# A nanobody interface with ribosomal protein uS19

The target is small ribosomal subunit protein uS19 from Sulfurihydrogenibium sp.

Target sequence: MGYKGKWNERNKNPYVNEKILKKIIKMNETGERKIIKVWDRSCTITQEMVGHTIAVYNGQKFIPVYIQPEMVGHKLGEFSLTRTFRGHPDKSAKVVKKK

Starting nanobody, numbered sequentially along the chain: QVQLVESGGGLVQAGGSLRLSCAVSGRTASINWVGWFRQAPGKEREFVATIYWGARVTLYADSVKGRFTISRDTAKNMVFLQMNSLKIEDTALYYCAVKEPGYYGRVLRAENYDYWGQGTQVTVSS

Every structure described here, like every gain, loss or neutral effect, is a computational estimate rather than a measurement.

## CDR3 and its neighbouring loops

The first design combines the replacements L59Y and R106S. In the starting nanobody, which serves as the initial template, Leu59 of CDR2 rests against target Lys22 and Ile25. Arg106 of CDR3 lies along target Asn28 and Glu29 and hydrogen-bonds to the Asn28 backbone. The pair is likely a severe setback. No reliable binding orientation emerges for the variant, so neither the larger ring nor the loss of the arginine can be singled out, and the template is unchanged.

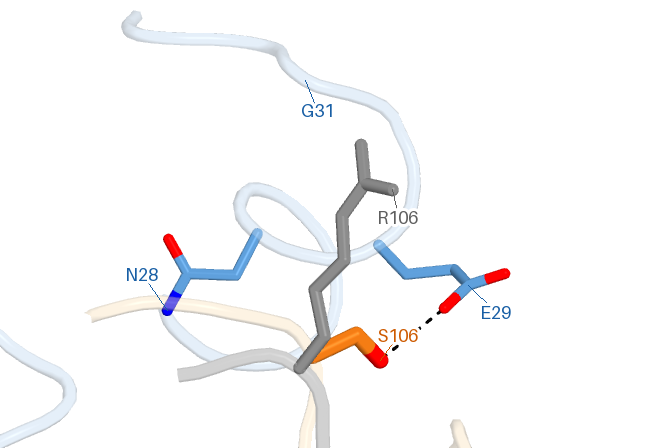
R106S beside target Asn28, Glu29 and Gly31, with the old side chain in gray, the new one in orange and target residues in blue. These views use one predicted model apiece and draw its polar contacts as dashes; the text goes by what most predictions agree on, which may be fewer bonds.

The second design pairs G54S with R106I. Binder Gly54 only grazes target Asn13 and Pro14, while Arg106 engages target Asn28 and Glu29 as before. Should these replacements be made, recognition of the target is predicted to deteriorate sharply. The complex again cannot be placed with confidence. Both designs so far remove Arg106, which suggests that its contacts matter, although neither tests it alone.

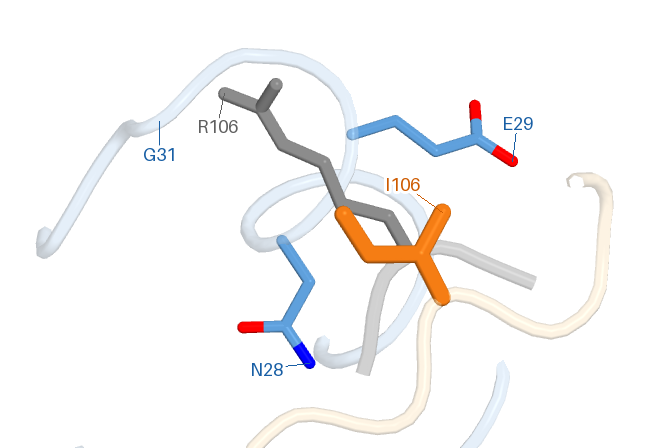
R106I with target Asn28, Glu29 and Gly31.

A29D introduces a carboxylate into CDR1, where the original alanine has no persistent contact with the target. Judged against the template, the variant's modelled hold is neither firmer nor looser. The aspartate also finds no lasting partner, which probably explains why the charge is tolerated. The template keeps Ala29.

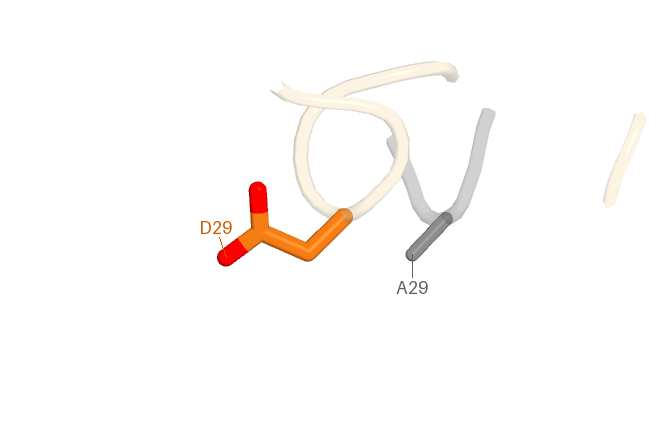
A29D, with no target residue near enough to be drawn.

L108P alters a CDR3 leucine that leans on target Glu29 and hydrogen-bonds to it through the binder's main chain. This replacement is likely a major setback, and it yields no dependable arrangement of the complex. Proline has no amide hydrogen to donate and restricts the backbone, so it may both remove the bond and distort the loop.

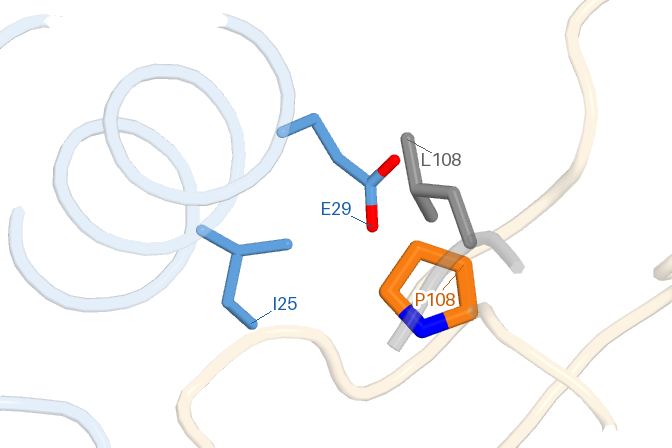
L108P next to target Ile25 and Glu29.

V107E and L108F change the same segment together. Binder Val107 sits against target Ile25 and, like Leu108, makes a backbone hydrogen bond to target Glu29. With both replacements made, recognition is expected to deteriorate greatly. The variant's contacts are too uncertain to describe. A glutamate seems poorly suited to a site between a hydrophobic side chain and another carboxylate, but the bulk of the phenylalanine could also contribute.

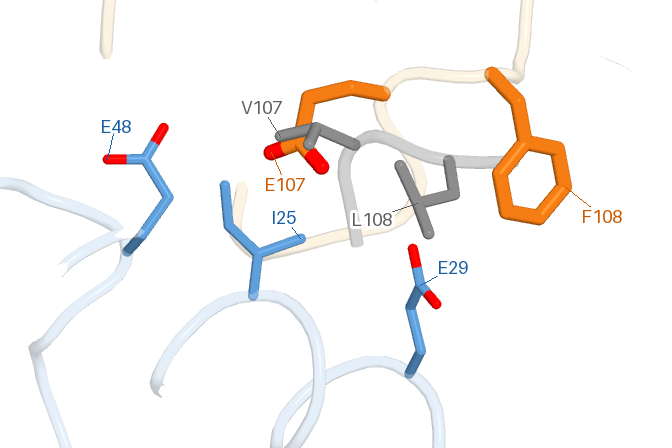
V107E and L108F with target Ile25, Glu29 and Glu48.

G105Q adds a side chain to a CDR3 glycine whose backbone hydrogen-bonds to target Asn28. Judged against the template, this variant's predicted hold is firmer. Gln105 nestles against target Asn28 and Glu48 and hydrogen-bonds to the main chain of target Gln47, Glu48 and Val50. The gain plausibly comes from glutamine's reach and its amide, which can both donate and accept hydrogen bonds. This design becomes the template.

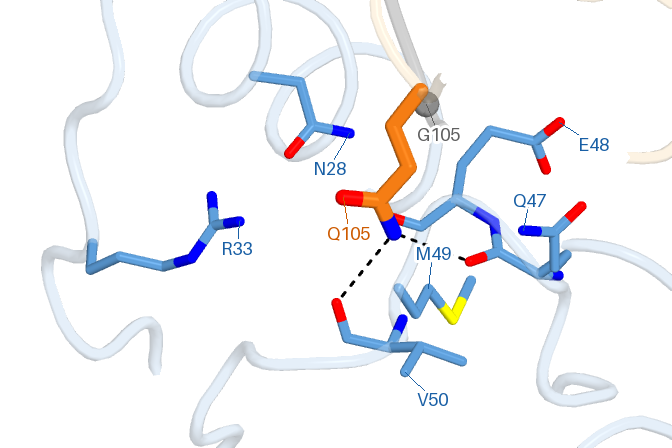
G105Q among target Asn28, Arg33, Gln47, Glu48, Met49 and Val50.

## CDR2 and CDR3 along the target's loops and helices

G54S is next combined with P101L. In the current template, Gly54 brushes target Pro14, and Pro101 of CDR3 has no stable partner. The combination is likely an improvement. Ser54 now fits against target Pro14, and the adjacent binder Ala55 gains contact with target Val16, whereas Leu101 makes no consistent contact in this design. Closer CDR2 packing is a reasonable explanation, though removing the proline could also help by relaxing CDR3. Both replacements enter the template.

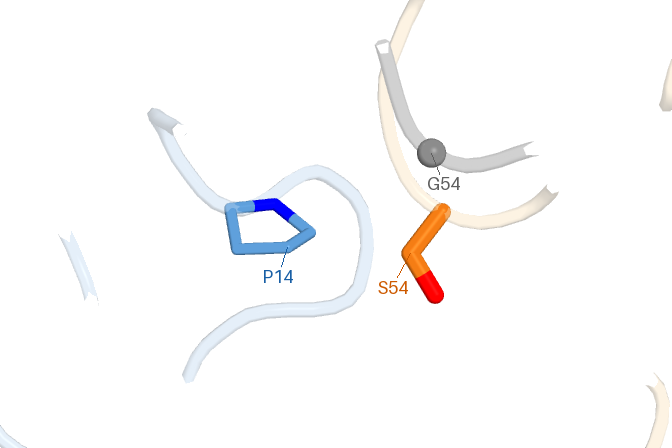
G54S beside target Pro14.

Q105S and R109H both fall in CDR3. Binder Gln105 retains its packing and its bonds to the target backbone, and now also hydrogen-bonds to target Arg33. Binder Arg109, which began in a salt bridge with target Glu29, here only skims it. Should both be replaced, recognition is predicted to deteriorate markedly. His109 hydrogen-bonds to Glu29, but Ser105 keeps no steady contact. Serine is probably too short to maintain the glutamine's network, although the two effects are not separated. Neither replacement is kept.

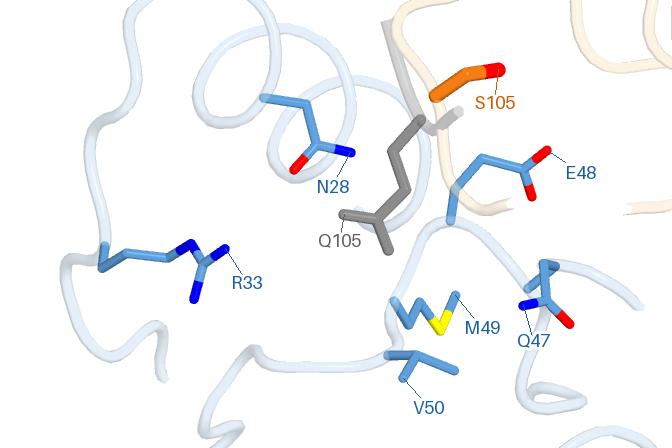
Q105S with target Asn28, Arg33, Gln47, Glu48, Met49 and Val50.

R106G, made alone, removes the side chain that bonds to the backbone of target Asn28 and lies against target Glu29. Relative to the template, the variant's computed hold is far looser. Gly106 retains only a glancing contact with Glu29. This design isolates the value of the arginine, which appears to lie in its hydrogen bond and packing, perhaps helped by a positive charge near the glutamate.

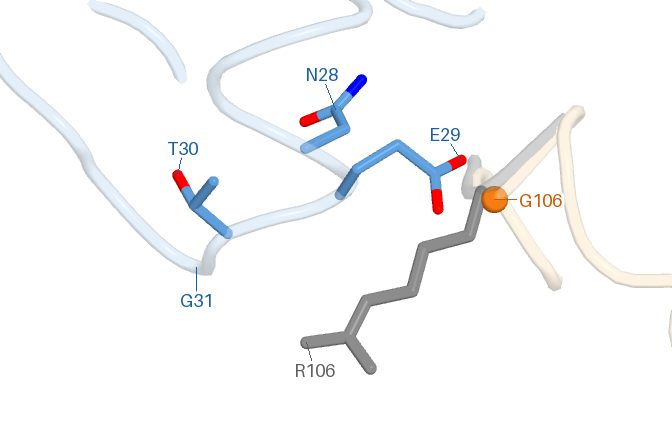
R106G alongside target Asn28, Glu29, Thr30 and Gly31.

Y52V and S54H reshape CDR2, where Tyr52 rests on target Leu21 and Thr46, and Ser54 on target Pro14. Together they are likely a large setback. Val52 scarcely reaches Leu21, while His54 packs against target Trp7 and hydrogen-bonds to it. Binder Gly102 gains a backbone bond to target Gln47, but binder Thr58 loses its backbone bond to target Lys22. The new contacts may come at the cost of seating CDR2 less well, and the template stands.

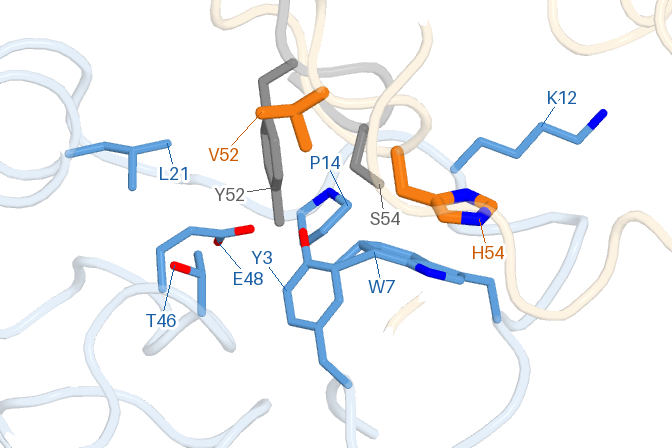
S54H and Y52V with target residues including Trp7, Pro14, Leu21 and Thr46.

## CDR1, CDR2 and the target's amino-terminal region

S30N and Y52N place an asparagine in each of these loops. Binder Ser30 has no regular contact, and Tyr52 again starts against target Leu21 and Thr46. Should the pair be introduced, recognition is expected to improve. Asn30 lightly touches target Lys4, Gly5, Lys6 and Asn8, and Asn52 has no lasting partner. Elsewhere, the backbones of binder Thr28 and Ile31 gain hydrogen bonds to target Asn8, and binder Val57 gains packing against target Lys22.

The asparagines' own contacts do not explain the result, which may instead reflect CDR1 settling against Asn8. The tyrosine is dispensable in this setting, so the loss of its packing is unlikely to be the whole explanation for the preceding design. Both replacements are carried forward.

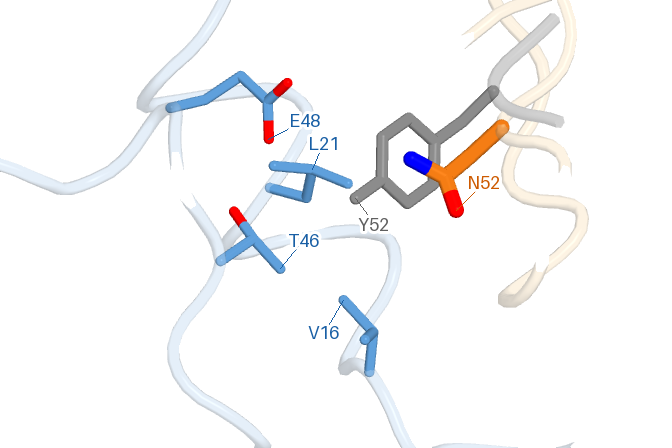
Y52N with target Val16, Leu21, Thr46 and Glu48.

W33R and K99E alter charges in CDR1 and CDR3. Binder Trp33 covers target Leu21, Ile25 and Glu48 and hydrogen-bonds to that glutamate, while binder Lys99 just reaches target Gln47. Judged against the new template, the variant's predicted hold is much looser. Arg33 makes only marginal contact with the tryptophan's partners, Glu99 brings a negative charge close to Glu48, and the backbone bonds from binder Thr28, Ala29 and Ile31 to target Asn8 disappear. Lost aromatic packing and charge repulsion may both contribute.

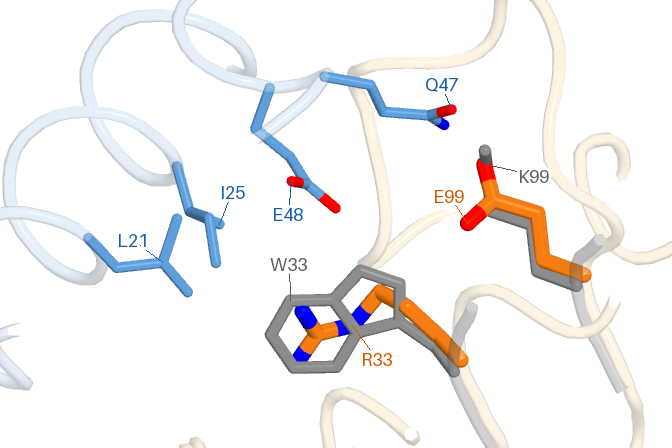
W33R and K99E with target Leu21, Ile25, Gln47 and Glu48.

I31P is paired with S54G, a return to the original glycine. The backbone of binder Ile31 bonds to target Asn8, and in this template Ser54 hydrogen-bonds to target Trp7 as well as touching target Pro14. The pair is likely a serious setback. The nanobody shifts on the target, with Pro31 making no stable contact and Gly54 merely grazing target Asn13 and Pro14. Binder Thr28 and Ala29 lose their bonds to Asn8, and Leu101 loses the packing against Trp7 that it has in the template. Proline may disrupt the CDR1 backbone, but its effect cannot be separated from the loss of the serine.

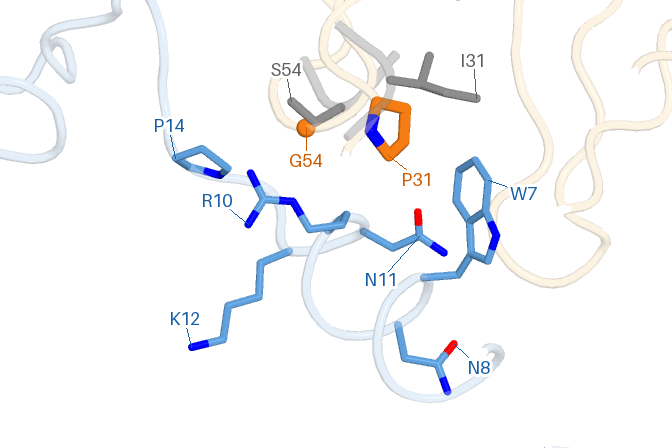
S54G and I31P with target residues including Trp7, Asn8 and Pro14.

I31Q and R106S act on separate parts of the interface, where binder Ile31 bonds through its backbone to target Asn8 and binder Arg106 engages target Asn28 and Glu29. If both are made, recognition is predicted to deteriorate severely. No trustworthy placement of the nanobody results. Given the effect of R106G, losing the arginine could be sufficient, which leaves the effect of the glutamine unknown.

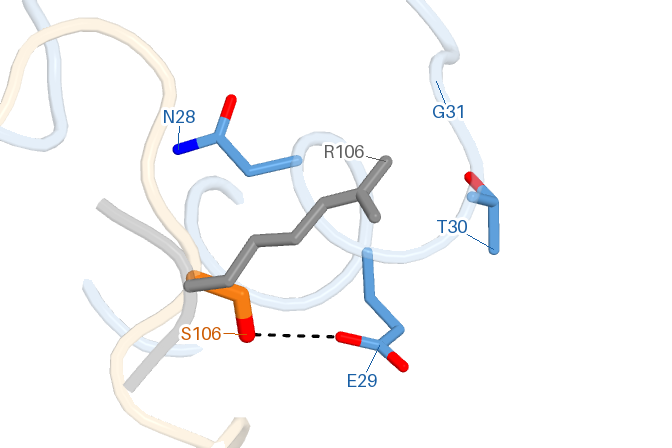
R106S near target Asn28, Glu29, Thr30 and Gly31.

## The CDR3 segment from Gly102 to Leu108

V107W enlarges the binder valine that contacts target Ile25 and bonds through its backbone to target Glu29. Compared with the template, the variant's modelled hold is far looser, and its orientation on the target is unresolved. The indole may be too large to let the backbone approach Glu29. Together with the earlier design containing V107E, this suggests a preference for a compact, nonpolar side chain.

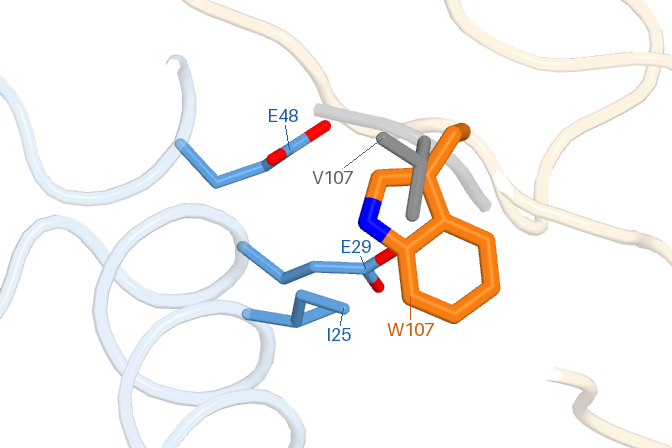
V107W with target Ile25, Glu29 and Glu48.

G102F places an aromatic ring on a binder glycine whose backbone hydrogen-bonds to target Gln47. It is likely a setback, though a smaller one than V107W. Phe102 lies against target Tyr3 and Lys4, binder Ser54 gains packing against target Trp7, and binder Tyr103 takes up a backbone bond to Gln47. Framework Lys65 also ceases to sit near the like charge of target Lys26. These apparently favorable changes do not account for the outcome, and the glycine is retained.

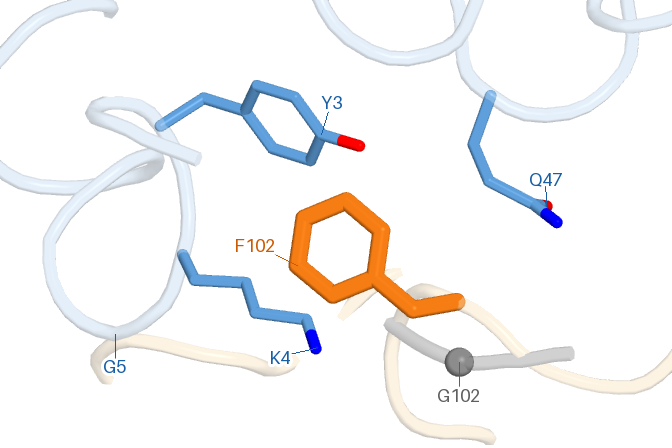
G102F with target Tyr3, Lys4, Gly5 and Gln47.

L108P now recurs in a template where Leu108 touches both Ile25 and Glu29 of the target and keeps its backbone bond to Glu29. Should the replacement be made here, recognition is expected to deteriorate steeply. Pro108 still rests against Glu29, but the hydrogen bond and the Ile25 contact are gone, consistent with proline's missing amide hydrogen and shorter reach. Binder Thr28 and Ile31 also lose their bonds to target Asn8, and relief of the charge pairing between binder Lys65 and target Lys26 evidently does not compensate.

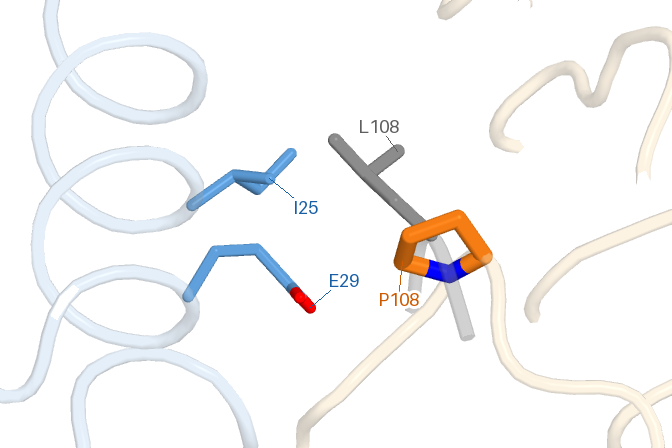
L108P with target Ile25 and Glu29.

R106N substitutes a shorter, neutral amide for the binder arginine that bonds to the backbone of target Asn28 and leans on target Glu29. Judged against the template, the variant's predicted hold is much looser. No well-defined complex is available for inspection, but the result suggests that hydrogen-bonding capacity alone cannot stand in for arginine's length and charge.

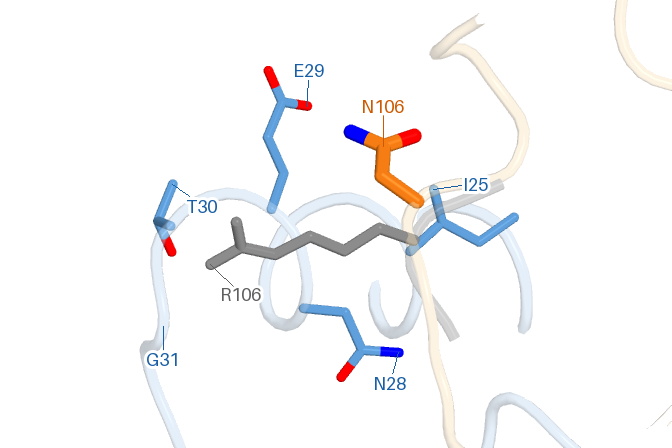
R106N with target Ile25, Asn28, Glu29, Thr30 and Gly31.

## The interface as a whole

The best design overall carries S30N, Y52N, G54S, P101L and G105Q. Its predicted binding is far better than that of the starting nanobody, and its interface is modelled with confidence.

Final sequence: QVQLVESGGGLVQAGGSLRLSCAVSGRTANINWVGWFRQAPGKEREFVATINWSARVTLYADSVKGRFTISRDTAKNMVFLQMNSLKIEDTALYYCAVKELGYYQRVLRAENYDYWGQGTQVTVSS

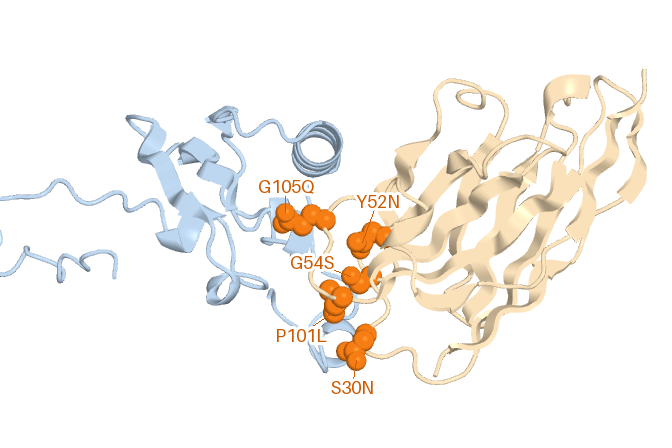
The whole final complex, with the target in pale blue, the binder in pale orange and the side chains that differ from the start as orange spheres.

The predictions favor a CDR3 that fits closely against target Ile25, Asn28 and Glu29. At binder position 105 they favor glutamine, long enough to reach the target backbone around Gln47 and Glu48 and the only replacement shown to help on its own. They also favor arginine at 106, a compact hydrophobic valine at 107 and leucine at 108, with the backbones of the last two free to bond to Glu29.

In the other loops, the favored binder covers target Leu21, Lys22 and Ile25 with the hydrophobic side chains of Trp33, Val57 and Leu59. A small polar serine at 54 meets target Trp7 and Pro14, Leu101 adds packing against Trp7, and the CDR1 backbone at 28, 29 and 31 bonds to target Asn8. These preferences, like the asparagines at 30 and 52, rest on modelled contacts and paired replacements and are therefore less certain.

The predictions argue most directly against replacing binder Arg106, placing proline at 108, or adding a bulky aromatic residue at 107 or 102. More tentatively, they disfavor proline at 31, loss of the tryptophan at 33, and acidic side chains near target Glu29 or Glu48. On the whole, they favor added contacts that leave the existing backbone hydrogen bonds in place.